# Redesigning a nanobody against a Bacteroidota protein

The target was a methionyl/leucyl tRNA synthetase domain-containing protein from Bacteroidota.

Target sequence: MEKKEISLFVKCPLCGKSLMDDEFLLGNKPSVRVNIQTVEDRGVLHLCSIYGCTLKHIGIPVAEGEVVDMFCPHCNKELGISDKCPECEAPMVSFVIRAGGVVRICSRNGCASHHIVFKDVADEMSKFYYEYGF

Starting nanobody, numbered sequentially along the chain: QVQLVESGGGVVQPGRSLRLSCAASGFISDFGSIGWYRQAPGKQRELVARIFISSGIINYADSVKGRFTISRDNSKNTMYLQMNSLKPEDTAVYYCAAISNGETWGGIFHWGQGTQVTVSS

Every structure and binding outcome here was predicted by computation rather than measured.

## Design 1

The starting nanobody, the initial reference, had no reliable pose on the target and thus no assignable contacts. With Ser55→Ile and Ile57→Asn in its CDR2 loop, it was predicted to bind more weakly. The pose stayed uncertain, leaving the decline unexplained.

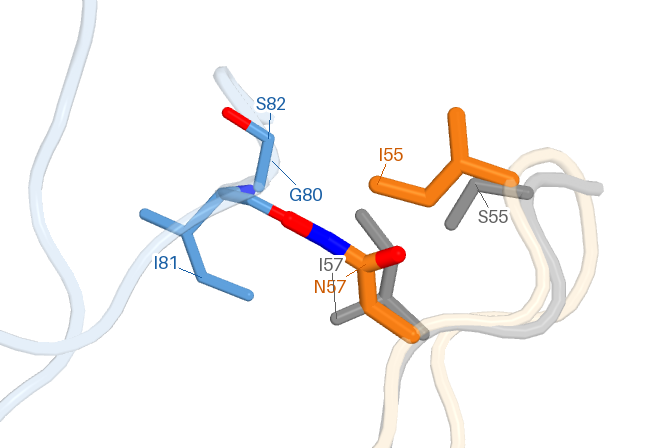
Ser55→Ile and Ile57→Asn near target Gly80, Ile81 and Ser82, with the old binder overlaid on the new pose (old side chains gray, new orange, target residues blue). Each close-up shows one of several predicted models, with close polar atoms joined by dashes; the text goes by what most predictions agree on, which may be fewer bonds.

## Design 2

Ile57→Glu in CDR2 and Thr104→Ala in CDR3 added a negative charge and removed a hydroxyl. Predicted affinity was lower, and no dependable pose emerged to show why.

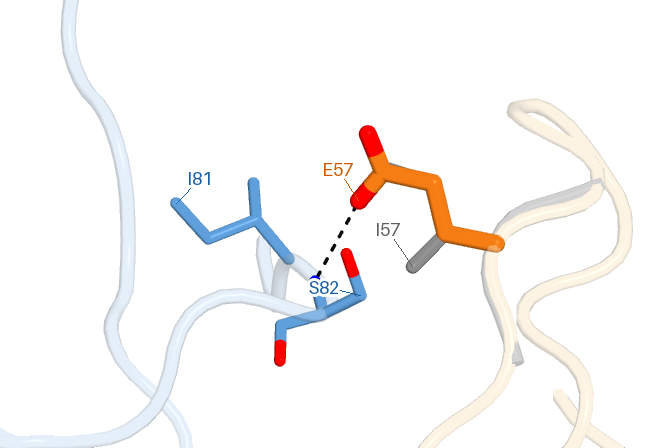
Ile57→Glu beside target Ile81 and Ser82, with the old binder overlaid on the new pose.

## Design 3

Ser55→Gly removed a small side chain from CDR2, while Gly106→Ser added one to CDR3. This design was expected to be a weaker binder, and its contacts could not be established.

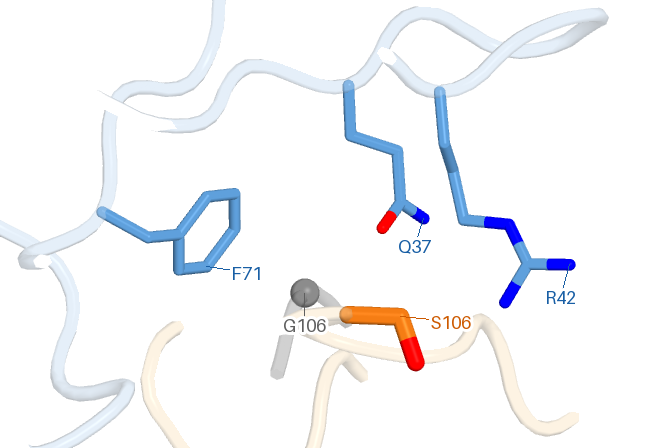
Gly106→Ser near target Gln37, Arg42 and Phe71.

## Design 4

Phe52→Leu in CDR2 and Phe109→Thr in CDR3 replaced two aromatic rings whose partners were unknown. The nanobody was predicted to bind worse, with a placement too uncertain to interpret.

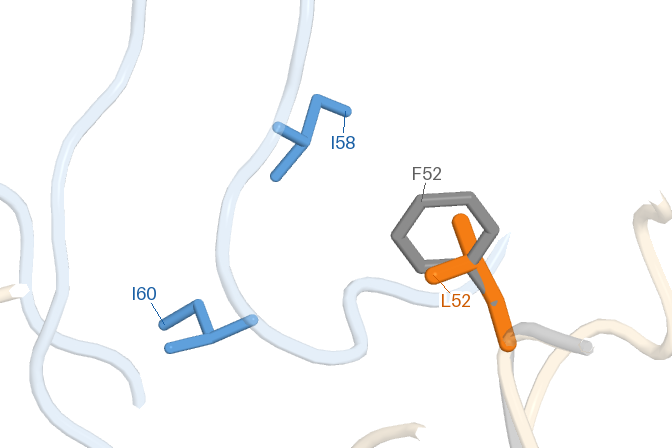
Phe52→Leu near target Ile58 and Ile60, with the old binder overlaid on the new pose.

## Design 5

Ser55→Ala and Ile57→Trp took a hydroxyl from CDR2 and gave it a large ring. Predicted affinity fell below the reference's, again without trustworthy contacts to explain it.

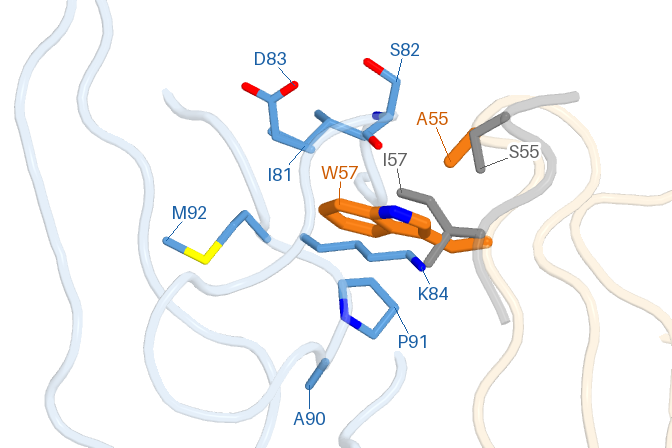
Ser55→Ala and Ile57→Trp near target Ile81, Asp83, Lys84 and Pro91.

## Design 6

Phe52→Tyr added one hydroxyl to a CDR2 ring with no assigned partners. The design was predicted to bind far more tightly and became the reference. It now adopted a credible pose, with Tyr52 against target Ile81 and Pro91. The ring plausibly suited those nonpolar side chains, although these contacts did not explain why the hydroxyl mattered.

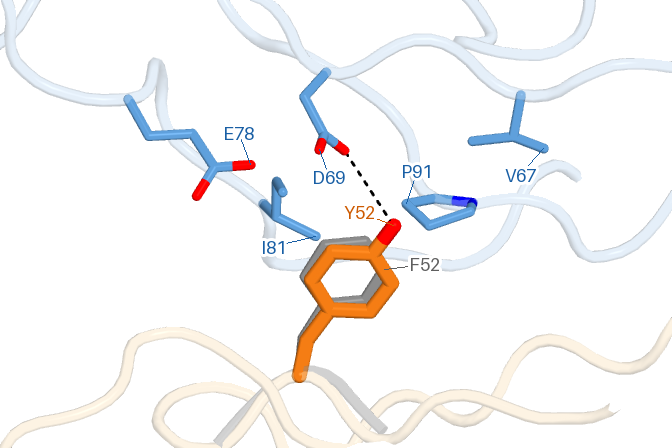
Phe52→Tyr among target Val67, Asp69, Glu78, Ile81 and Pro91.

## Design 7

Asn59→Val in CDR2 accompanied Gly106→Tyr in CDR3. Asn59 had touched target Pro91 and hydrogen-bonded to Arg108; binder Gly106 had grazed target Gln37, Arg42, Phe71 and Asn76.

Predicted affinity was lower. Val59 still touched target Pro91, Tyr106 met target Arg42, and binder Ser55 gained a hydrogen bond to target Ile81's backbone. Two lost hydrogen bonds may have outweighed this: Asn59's, and one from binder Trp105's backbone to target Arg42.

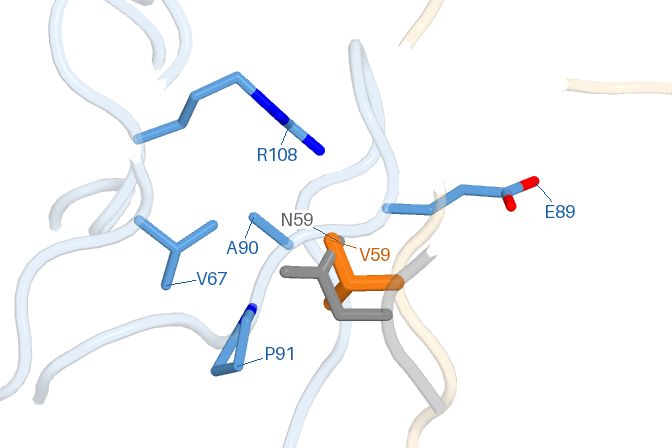
Asn59→Val near target Val67, Pro91 and Arg108.

## Design 8

Arg50→Tyr and Ser55→Asn altered CDR2, where Arg50 had formed a salt bridge with target Asp69 and Ser55 had brushed target Ile81. The result was expected to be a much weaker binder. It lost its defined pose, possibly because neutral tyrosine could not replace the charge pairing.

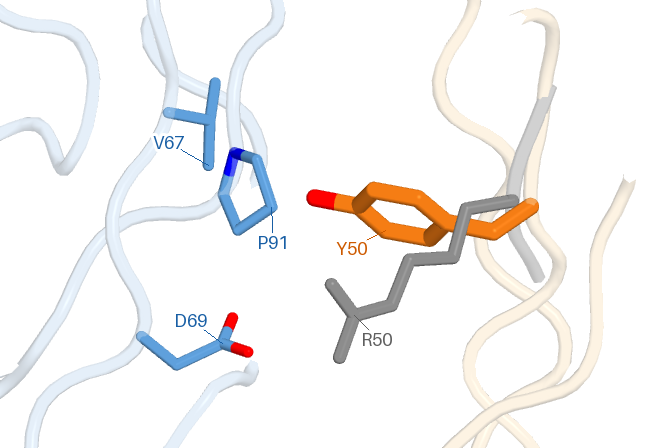
Arg50→Tyr near target Val67, Asp69 and Pro91, overlaid on the reference pose.

## Design 9

Gly107→Glu placed an acid in CDR3 where the backbone had hydrogen-bonded to target Gln37 and Arg42. Predicted affinity was far lower, and the nanobody could no longer be placed reliably. Repulsion from nearby target Asp69, or the cost of burying a charge, may have been responsible.

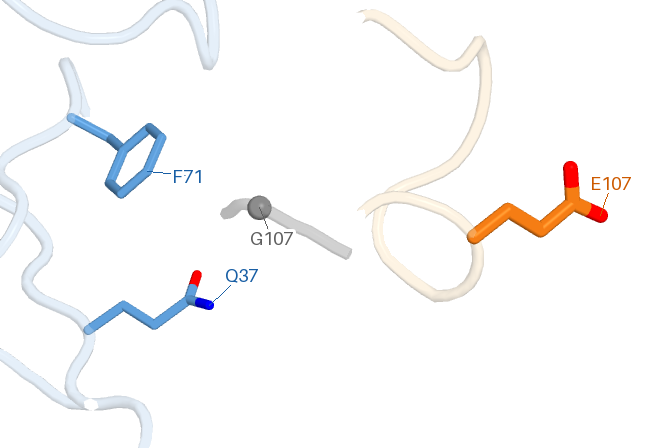
Gly107→Glu beside target Gln37 and Phe71, overlaid on the reference pose.

## Design 10

Gly32→Asn in CDR1 came with Gly107→Leu in CDR3. Gly32 had lacked a consistent partner, while Gly107's backbone had bonded to target Gln37 and Arg42.

This design was predicted to bind better and became the reference. Asn32 hydrogen-bonded to target Glu78. Leu107 kept the backbone bonds and rested against target Asp69 and Phe71, while binder Ile57 shifted from target Ile81 to Pro91. The added hydrogen bond, fuller packing or both probably helped.

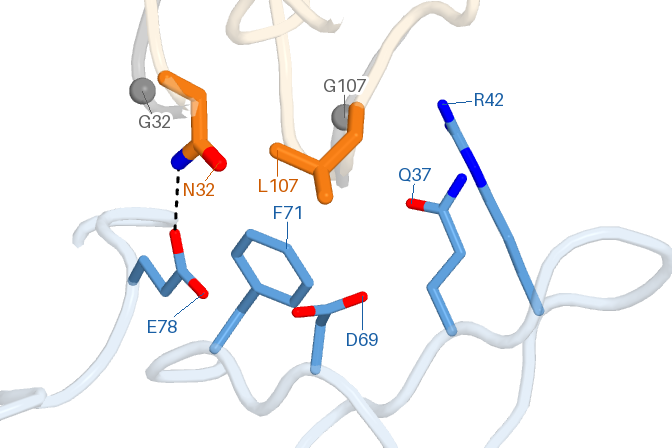
Gly32→Asn and Gly107→Leu with target Gln37, Arg42, Asp69, Phe71 and Glu78.

## Design 11

Tyr52→Phe changed the CDR2 ring lying against target Ile81 and Pro91, and Asn101→Trp enlarged a CDR3 residue that had skimmed target Glu78. The nanobody was predicted to bind far more weakly. Its pose became uncertain, consistent with the hydroxyl's importance in design 6, though tryptophan's bulk could also have contributed.

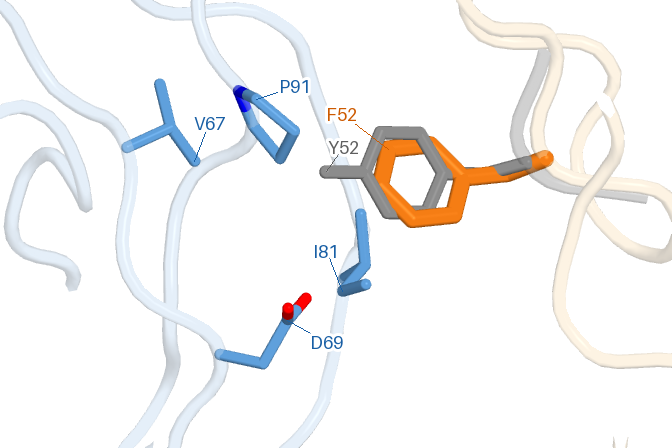
Tyr52→Phe near target Ile81 and Pro91, overlaid on the reference pose.

## Design 12

Asn32→Arg in CDR1 was paired with Trp105→Phe in CDR3. Asn32 had hydrogen-bonded to target Glu78. Trp105 had covered target Asn35, Ile36, Arg42, Phe71 and Asn76, its backbone bonding to Arg42.

Predicted affinity was much lower. Arg32 formed salt bridges with target Asp69 and Glu78, and binder Leu107 gained packing against target Gln37. However, Phe105 lost target Ile36, Phe71 and the backbone bond, while binder Ile57 and Asn59 released target Pro91 and Arg108, respectively. The new charge pairs apparently could not offset these losses.

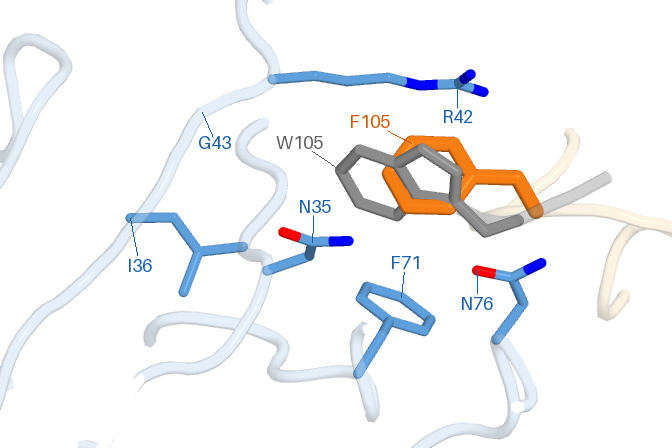
Trp105→Phe among target Asn35, Ile36, Arg42, Phe71 and Asn76.

## Design 13

Asn59→Phe replaced the CDR2 residue hydrogen-bonded to target Arg108, and Phe109→Tyr modified the CDR3 ring touching target Val39. The design was expected to be a stronger binder and became the reference.

Phe59 lay against target Val67, Glu89 and Ala90, Tyr109 stayed on target Val39, and binder framework residue Asp62 gained a salt bridge with target Arg108. Broader packing and the new charge pair may have repaid the lost hydrogen bond, but neither swap was tested alone.

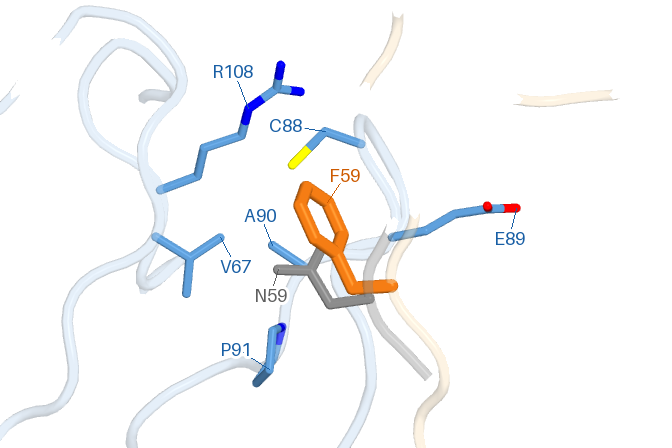
Asn59→Phe near target Val67, Glu89, Ala90 and Arg108.

## Design 14

Arg50→Ser shortened the CDR2 side chain paired with target Asp69, while Tyr109→Phe restored the original CDR3 ring beside target Val39. This combination was predicted to bind far worse. No reliable pose remained. The missing salt bridge seemed the likelier cause, since earlier references had held a pose with Phe109.

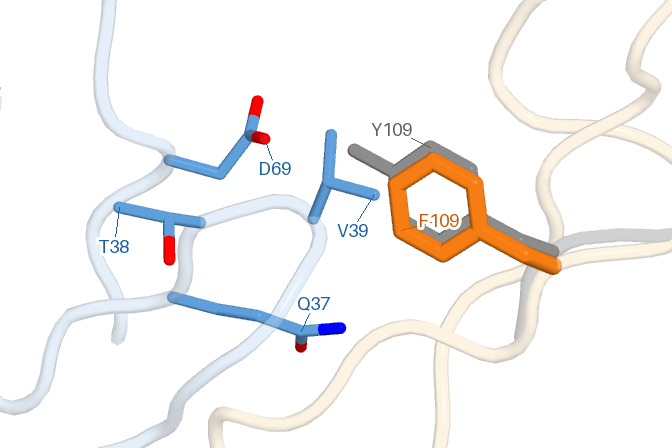
Tyr109→Phe near target Gln37, Thr38 and Val39, overlaid on the reference pose.

## Design 15

Trp105→Asn and Gly106→Asp changed CDR3 neighbors. Trp105 had spanned target Asn35, Ile36, Arg42, Phe71 and Asn76, whereas Gly106 had lightly touched target Gln37, Arg42 and Phe71.

The design was predicted to bind more weakly. Asp106 formed a salt bridge with target Arg42, but Asn105 missed target Ile36, and the binder's backbone bonds from positions 105 and 107 to that arginine disappeared. The large indole ring may have helped position the loop for those bonds.

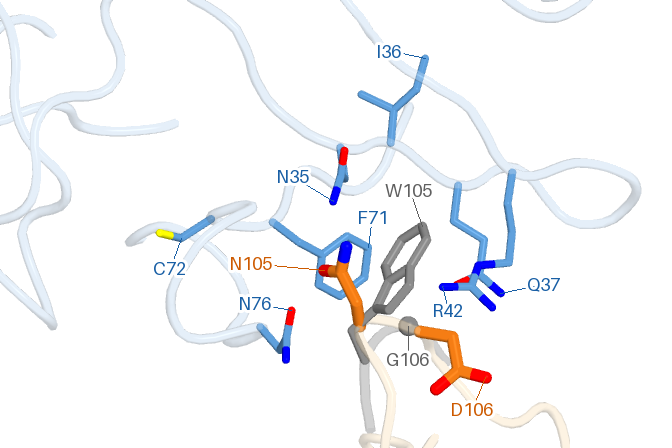
Trp105→Asn and Gly106→Asp near target Asn35, Ile36, Arg42, Phe71 and Asn76.

## Design 16

Asn32→Lys and Leu107→Arg added positive charges to CDR1 and CDR3. Asn32 had bonded to target Glu78, and Leu107 had leaned on target Asp69 and Phe71.

A much weaker binder was expected. Lys32 found no lasting partner. Arg107 kept its backbone bonds and its contact with target Phe71, but left Asp69 and formed a salt bridge with Glu78. That bridge perhaps failed to cover the lost contacts and the cost of stripping water from charged groups.

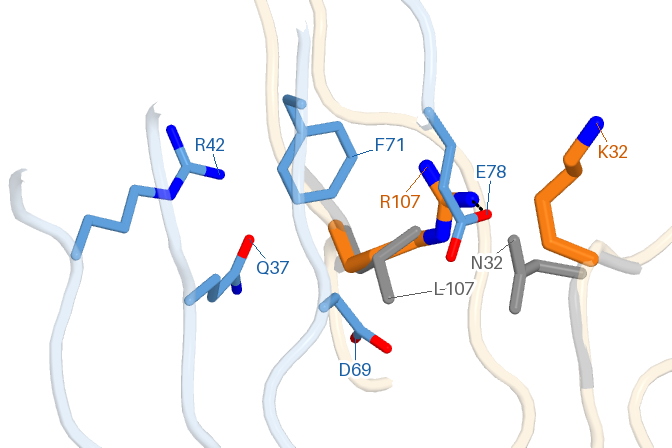
Asn32→Lys and Leu107→Arg with target Asp69, Phe71 and Glu78.

## Design 17

Arg50→His alone replaced the CDR2 salt-bridge partner of target Asp69. Predicted affinity was far lower, and the pose became unreliable. Histidine, shorter and mostly neutral, probably could not sustain the charge pairing, an explanation that also fitted tyrosine and serine at this position.

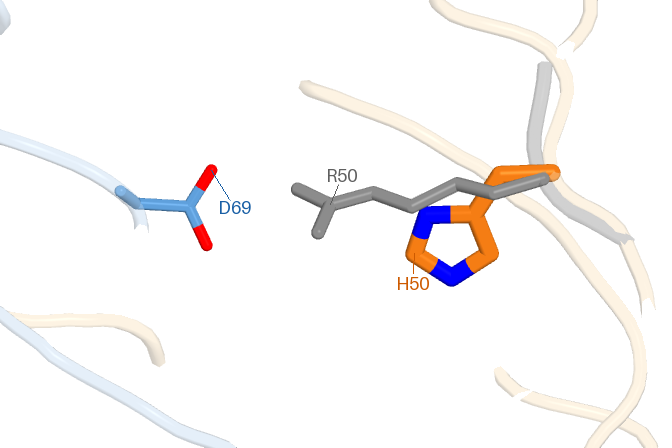
Arg50→His beside target Asp69, overlaid on the reference pose.

## What the predictions favored

Design 13 was the best overall and was predicted to bind far more tightly than the starting nanobody. It carried Gly32→Asn, Phe52→Tyr, Asn59→Phe, Gly107→Leu and Phe109→Tyr.

Final sequence: QVQLVESGGGVVQPGRSLRLSCAASGFISDFNSIGWYRQAPGKQRELVARIYISSGIIFYADSVKGRFTISRDNSKNTMYLQMNSLKPEDTAVYYCAAISNGETWGLIYHWGQGTQVTVSS

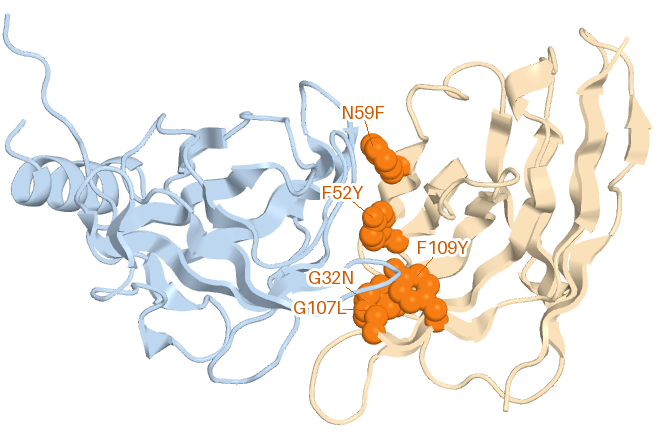
The final complex, with the target pale blue, the nanobody pale orange and its changed side chains as orange spheres.

The clearest preferences, each isolated by a single swap, lay in CDR2: arginine at 50 to pair with target Asp69, and tyrosine at 52 against target Ile81 and Pro91. Paired swaps suggested a broad tryptophan ring at 105 and a nonpolar leucine at 107, both touching target Phe71 and bonding through their backbones to Arg42. They also favored a neutral hydrogen-bond donor at 32 for target Glu78, and an aromatic ring at 59 over target Val67, Glu89 and Ala90.

Around this core, binder Tyr37, Tyr109 and Trp111 surrounded target Val39, while binder Ser55 and Ile57 together covered target Ile81, Asp83, Lys84 and Pro91. Framework residues Asp62 and Lys65 paired with target Arg108 and Glu89, respectively.

The predictions disfavored designs that gave up binder Arg50, Tyr52 or Trp105, or that placed charges at 32 or 107. They favored preserving close packing and CDR3's backbone hydrogen bonds over trading them for extra salt bridges.